# Fitting a helical minibinder to a BFN domain-containing protein

The target, a BFN domain-containing protein from Acidimicrobiales, poses a problem of mixed chemistry. Its binding site combines a strand surface, several loops and a helical tail, with hydrophobic side chains scattered among acidic ones. A binder has to cover the former while leaving the latter with water or suitable polar partners.

Target sequence: MVEVELVGVKVDVRTNAPVMLLQELESPRRTLPVFIGSPEASAIEIAARGLETPRPLTHDLLRDVIEVLGGSLLRVVITELKGGTFYAEMEIIQGRGPIIVSCRPSDGVALAIRTGAPMFVAEDLIDAEGVVVDEVADDEDIDAPVPNPEEIVGEFRDFLDTIKPEDFS

The starting binder, 81 residues in three helices: GLSPEEKARRRKAFAERLMRKVYRSGSLAAVAELERLLAEKQAEAAEYRRRHGPDDVPFQRMSAFIILLFYKFEQARKKIQ

In silico complex, binder last:
């Protein structure tokens, strides 16, 4: 498994479809996009910004219950993508050994941020679904002519015209 | 027809090639145009969502791809500046 950090929650009001971005701490720094619900996105954003709320959110209460029962969140692991759904696990140390609790990635991340617990992604998952975001020019391209900006834009326009939602099945 | 996995690989390969060209060009104007075009595509995705619902897997995957492209463009803008 590889350690990741939350680099942001992206929400576009037009799609109303929040996605959390989890990025590897080490090279190649692949980014995993995880689709989440709006309430969970809000919970993550509140914790990430250190904002206070008048009453504890559900994730604050969850942290408090774990502590009252004598537990500590050791880590969160995003384990697999199955049937379009991402799965995660919370590892909780309580008493003699770890307890593994299945959860949504959004709930695990919301709790990890509140407690400072490290977050991980299964290596086969980041290999399959992770995307390198910070790309650099390939050495093979060093001798090629500098690309014309208008050509770059035209290629992208043509590309966007070829993709359809059905192609993402 | 192409399998879903092959379609995804081709989209990923295209995005990688596009970004190498963007970095080599160093053109902030090109990045701004790419962002504008992508916003138009995002509006099409929003219409698809209205017909099929927010839990539609193809919509979620397309939306994630679009968001990752916006993130790539944001990072390129910072690096070129």
């Amino acid at each position: 498994m590889v350690e990741v950090e939350l680099v942001g929650v992206k929400v576009d009001v037009r799609t109303n479809a929040p996605v959390m971005l989890l990025q590897e701490l080490e090279s190649p720094r692949r980014t995993l996009p995880v689709f989440i619900g709006s309430p969970e996105a809000s919970a993550i954003e509140i914790a990430a910004r250190g904002l206070e709320t008048p009453r504890p959110l559900t994730h604050d209460l969850l942290r408090d219950v774990i502590e009252v029962l004598g537990g500590s969140l050791l880590r969160v692991v995003i384990t697999e993508l199955k049937g379009g759904t991402f799965y995660a696990e919370m590892e909780i140390i309580q008493g003699r050994g770890p307890i593994i609790v299945s959860c949504r990635p959004s709930d695990g991340v919301a709790l990890a941020i509140r407690t400072g617990a490290p977050m991980f992604v299964a290596e086969d998952l980041i290999d399959a679904e992770g995307v390198v975001v910070d790309e650099v020019a390939d050495d093979e391209d060093i001798d090629a002519p500098v690309p014309n900006p208008e050509e770059i834009v035209g290629e992208f326009r043509d590309f966007l015209d070829t993709i359809k939602p059905e192609d993402f099945s | 027809g192409l399998s879903p996995e092959e379609k995804a690989r081709r989209r990923k390969a295209f995005a990688e090639r596009l970004m190498r060209k963007v970095y080599r060009s160093g053109s902030l104007a090109a990045v701004a145009e790419l962002e504008r075009l992508l916003a138009e595509k995002q509006a099409e995705a929003a219409e698809y969502r209205r017909r099929h619902g927010p839990d539609d897997v193809p919509f979620q995957r397309m939306s994630a791809f679009i968001i990752l492209l916006f993130y790539k463009f944001e990072q390129a803008r910072k690096k070129i500046q």

All structures and binding effects here are computed, so however plausible they look, none has been measured. Each variant is made from the reference, the leading design at that point, and compared with it. The starting binder is the first reference.

## Helix 1 and the surface around target T15

Q: Do A15→I and R49→D together make this a weaker binder?

A: Yes, predicted binding is weaker, and the reference stays. On binder helix 1, A15 only grazes target E135, whereas isoleucine reaches target F159. On helix 2, R49 rests against target T15, which the shorter aspartate hardly reaches. Binder K12 also loses its hydrogen bond to the target G130 backbone. Either crowding by isoleucine or an added acid facing an acidic target could be responsible.

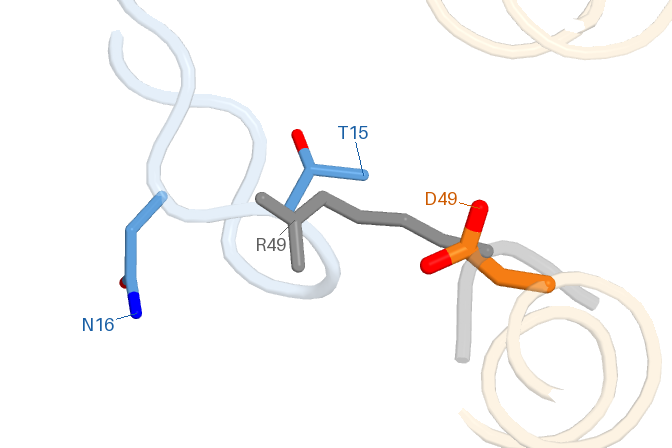
R49→D near target T15 and N16, with the old side chain in gray, the new one in orange and target residues in blue. Only one of the repeated predictions is pictured each time, with dashes for its possible hydrogen bonds; some don't hold up in repeat predictions, and the text doesn't count them.

Q: What do P58→E and F59→Y do to the interaction?

A: They are predicted to tighten it, and this variant becomes the reference. On binder helix 3, position 58 keeps its contact with target S169 and trades target F168 for P165. Y59 lies against target T15 as phenylalanine does, but its hydroxyl adds hydrogen bonds to target D12 and T15. Binder R49 also gains a hydrogen bond to that threonine. Tyrosine plausibly suits this polar loop, though the pairing prevents crediting either edit alone.

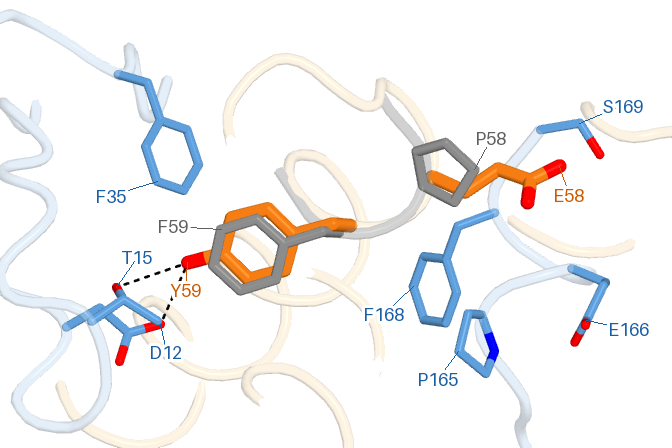
P58→E and F59→Y among target D12, T15, F35, P165, F168 and S169.

## The binder's core and its flanks

Q: Does the I66→L variant enhance binding?

A: No, it greatly reduces predicted binding and is dropped. Neither side chain at this helix 3 position makes lasting contact with the target, so direct contacts cannot explain the result. On helix 2, however, binder Q42 and A46 lose packing against target D12 and R14, and binder R49 loses its hydrogen bond to target T15. Moving the side chain's branch point may alter how the binder's helices fit together.

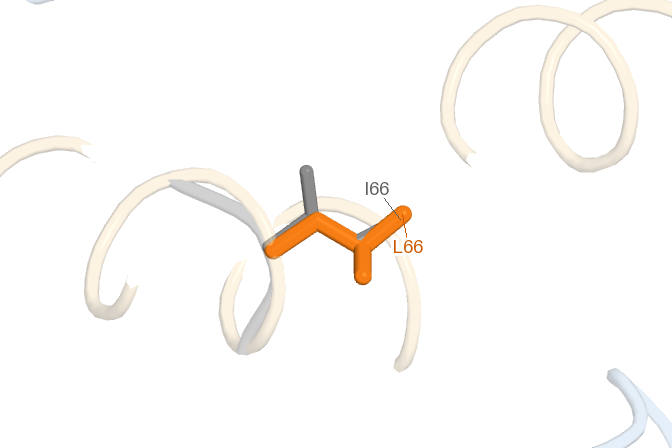
I66→L, with no target residue near enough to be drawn.

Q: Do F14→A and Y48→E weaken or strengthen binding?

A: They weaken it sharply in the prediction, and neither is kept. F14, on binder helix 1, meets target F156 and F159, while alanine retains only F159. Y48, on helix 2, covers target P165, while glutamate finds no stable partner. Binder Y59 also loses its hydrogen bonds to target D12 and T15. Removing both rings probably uncovers hydrophobic surface, but their shares of the loss cannot be separated.

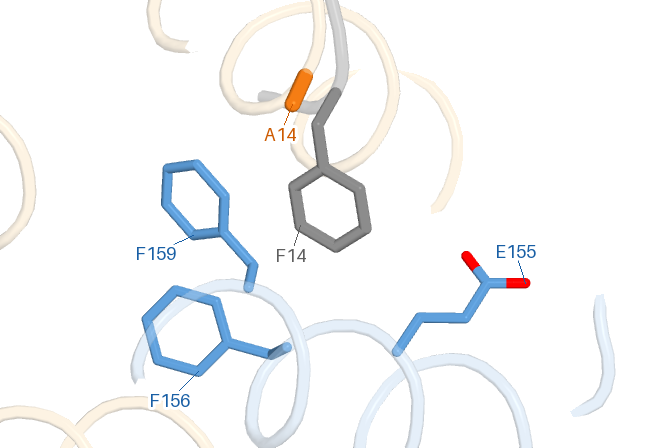
F14→A beside target E155, F156 and F159.

Q: Do A43→S and L69→A make this a weaker binder?

A: No, predicted binding is essentially unchanged, so the reference stands. On binder helix 2, serine turns a packing contact with target R14 into a hydrogen bond. On helix 3, alanine gives up the contact that L69 makes with target F156. Binder K12 and K72 also lose hydrogen bonds to the target backbone. These changes may each be minor, or they may offset one another.

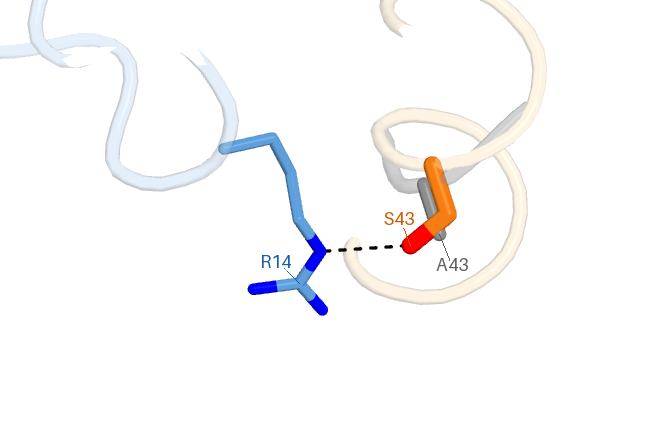
A43→S next to target R14.

## The two ends of helix 3

Q: What does K72→L do to the interaction?

A: It tightens the predicted interaction greatly, and this variant becomes the reference. Binder K72 lies against target V133, hydrogen bonds to the target V132 backbone and forms a salt bridge with target E135. Leucine keeps only the V133 contact, while binder E16 settles against target V131 and V132 and takes up a hydrogen bond to the V132 backbone. A nonpolar side chain probably suits this run of valines because it can be buried without stripping water from a charge. The salt bridge appears dispensable.

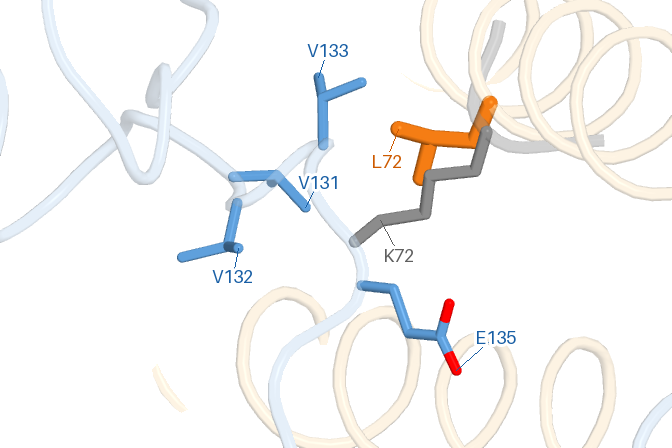
K72→L beside target V131, V132, V133 and E135.

Q: Does the E58→D variant enhance binding?

A: No, modelled binding is about the same, and E58 stays. At the start of binder helix 3, glutamate touches target P165, E166 and S169. The shorter aspartate keeps P165, leaves E166 and hydrogen bonds to the backbone and side chain of S169. Such bonds at the very end of the target chain may be worth little more than the bonds to water they replace.

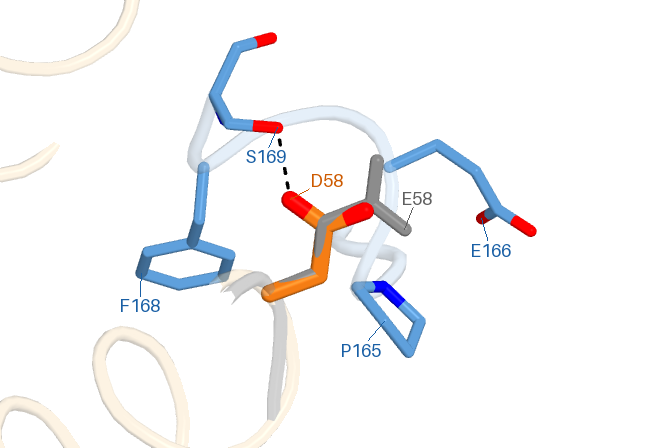
E58→D near target P165, E166, F168 and S169.

## The target's tail and the loop beyond D12

Q: Do L18→I and M62→F weaken or strengthen binding?

A: Neither, as predicted binding holds steady, and the reference is retained. On binder helix 1, position 18 shifts from target F156 to I152 and E155. On helix 3, F62 keeps methionine's contacts with target P165 and F168 and adds I163 and K164. Meanwhile, binder R49 loses its hydrogen bonds to target T15. Both positions remain hydrophobic, and the rearranged packing seems to be an even trade.

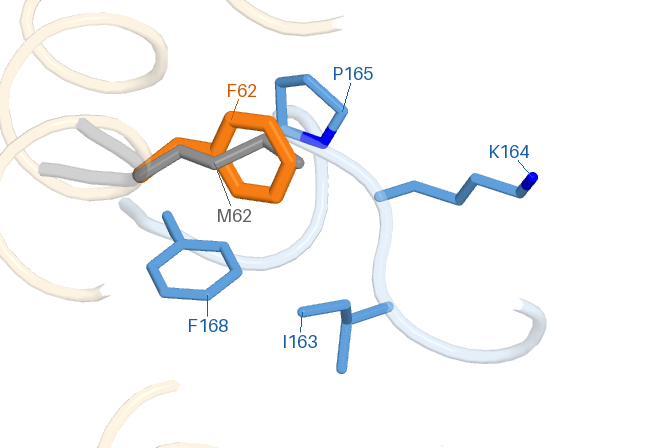
M62→F against target I163, K164, P165 and F168.

Q: Does Q42→E make this a weaker binder?

A: Yes, it is predicted to be much weaker, and Q42 stays. This helix 2 glutamine hydrogen bonds to target D12 and lies against both D12 and R14. Glutamate has nearly the same shape, but it replaces a hydrogen bond donor with a negative charge beside the aspartate. Binder S63 also loses its bond to target D12, and binder R49 its bonds to target T15. Repulsion between the acids likely unsettles this polar network.

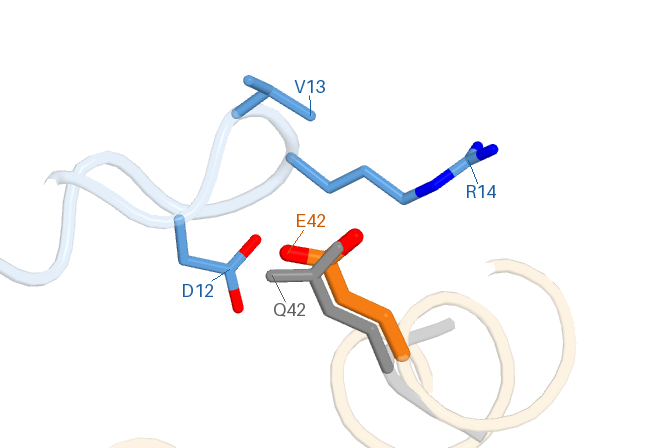
Q42→E beside target D12, V13 and R14.

Q: What does E58→G do to the interaction?

A: Nothing notable is predicted, and the reference holds. In place of glutamate's contacts with target P165, E166 and S169, glycine merely brushes P165, F168 and S169. Nearby, binder R61 gains a hydrogen bond to the target F168 backbone, and binder M62 reaches target I163 and K164. Since glutamate, aspartate and glycine fare alike, the side chain at binder position 58 probably contributes little.

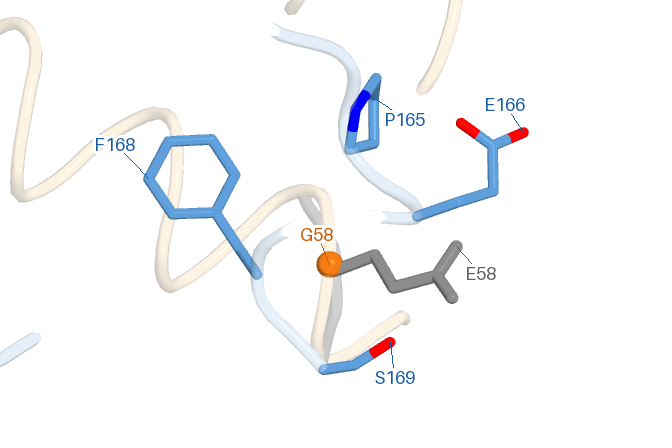
E58→G near target P165, E166, F168 and S169.

## Along the target helix around F156

Q: Does the variant with L37→M and F73→L enhance binding?

A: No, predicted binding falls steeply, and the variant is dropped. In the reference, L37 on binder helix 2 meets target F156 and R157, and F73 on helix 3 also meets F156. The variant cannot be placed reliably on the target, so its new contacts are unknown. Disturbed packing around target F156 is a possible cause, but this result cannot say which edit matters.

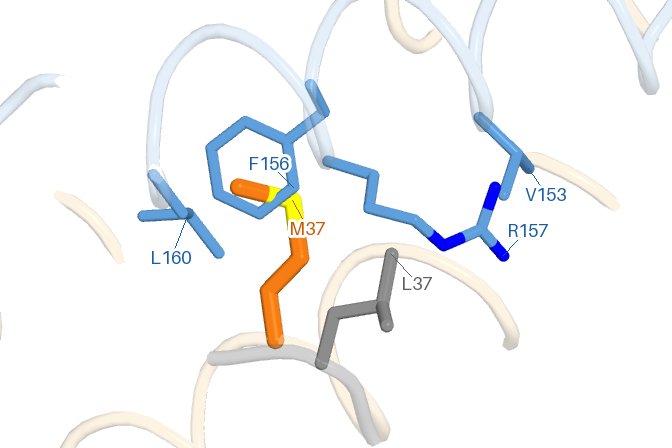
L37→M near target V153, F156, R157 and L160, with the variant overlaid on the reference's pose.

Q: Does L37→M alone weaken or strengthen binding?

A: Neither, as computed binding is steady, and L37 is kept. Methionine preserves leucine's contacts with target F156 and R157 and also reaches target V153, as suits a flexible hydrophobic chain. The previous loss therefore points to F73→L, alone or in combination with this edit. The binder's ring at 73 may both cover target F156 and brace the helices.

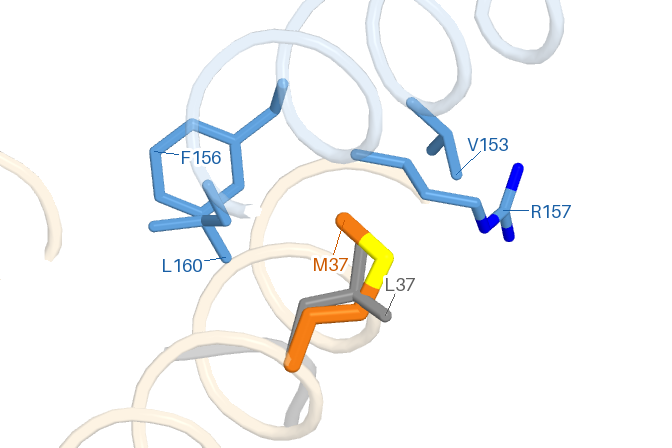
L37→M against target V153, F156, R157 and L160.

Q: Does A30→S make this a weaker binder?

A: No, predicted binding hardly moves, and the reference stays. Near the start of binder helix 2, alanine and serine both touch target P149. The added hydroxyl makes no hydrogen bond to the target, and it is apparently small enough to be accommodated.

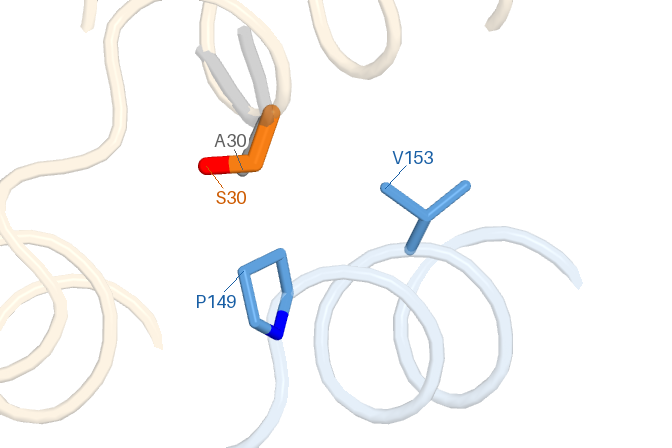
A30→S near target P149 and V153.

## Around target F168, P165 and P149

Q: What do R61→N and F65→Y do to the interaction?

A: The predicted interaction holds, and neither edit is adopted. R61, on binder helix 3, touches target G84 and F168, forms a salt bridge with target E129 and hydrogen bonds to the target S169 backbone. Asparagine gives up that bridge and bond, keeps the F168 contact and bonds to the backbones of G84 and F168 instead. Binder Y65 meets target F159 and F168 just as phenylalanine does. Retained ring packing and substitute hydrogen bonds may explain the tolerance.

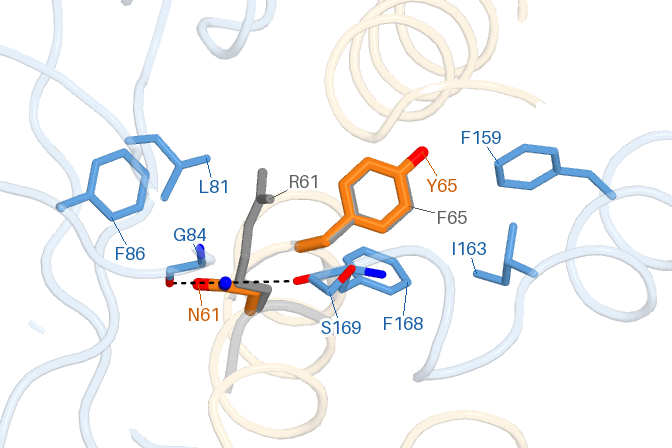
R61→N and F65→Y among target L81, G84, F86, F159, I163, F168 and S169.

Q: Does the variant with M62→F alone enhance binding?

A: No, predicted binding is unaltered, and M62 stays. The ring again extends methionine's contacts with target P165 and F168 to I163 and K164, and binder R49 again loses its hydrogen bonds to target T15. Wider contact brings no net gain here. The similar result with L18→I present suggests that edit is also close to neutral.

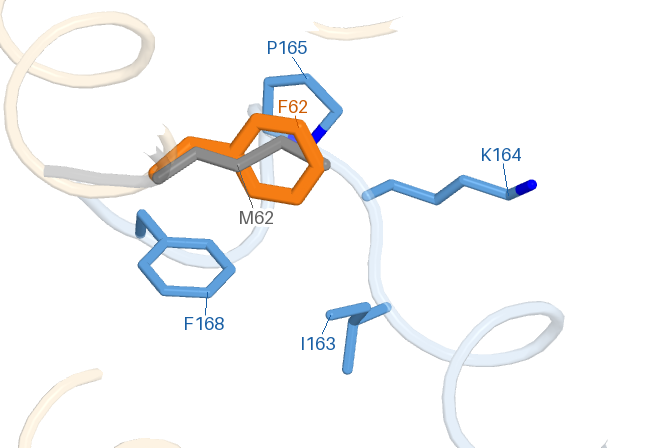
M62→F alone beside target I163, K164, P165 and F168.

Q: Do A30→L and Y48→E weaken or strengthen binding?

A: They are predicted to weaken it, and both are dropped. Leucine extends binder position 30 from target P149 to I152, but binder S27 and L34 lose their respective contacts with those residues, which suggests crowding. E48 again lacks the contact tyrosine makes with target P165. Both variants containing Y48→E fare worse, making that edit a suspect, although it is never tried alone.

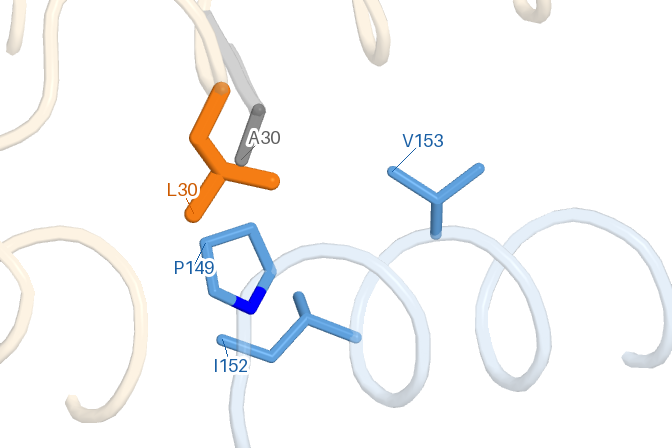
A30→L near target P149, I152 and V153.

## What this target wants from a binder

The best design overall carries P58→E, F59→Y and K72→L. Its modelled interface is confident, and it is predicted to bind far better than the starting binder.

Its sequence: GLSPEEKARRRKAFAERLMRKVYRSGSLAAVAELERLLAEKQAEAAEYRRRHGPDDVEYQRMSAFIILLFYLFEQARKKIQ

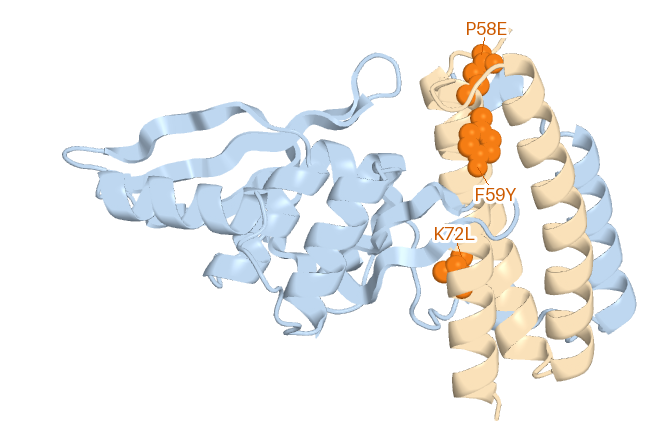
The whole final complex, with the target in pale blue, the binder in pale orange and side chains that differ from the start as orange spheres.

The predictions favor hydrophobic cover for the target's valine loop and tail. The clearest case is leucine rather than lysine at binder position 72, against target V133. They also favor keeping the binder's rings at F14 and F73 by target F156, and at Y48 by target P165, although that evidence comes from paired edits.

Around target D12 and T15, the predictions favor neutral hydrogen bond donors: Q42 and probably Y59 on the binder. They argue against an acid at binder position 42 and against replacing I66 with leucine, even though I66 makes no lasting target contact. More tentatively, they discourage acids at binder positions 48 and 49 and extra bulk at 15 and 30.

Binder position 58 accepts an acid or glycine, 37 accepts leucine or methionine, and 62 accepts methionine or phenylalanine. Extra contacts at these positions bring no predicted gain in binding.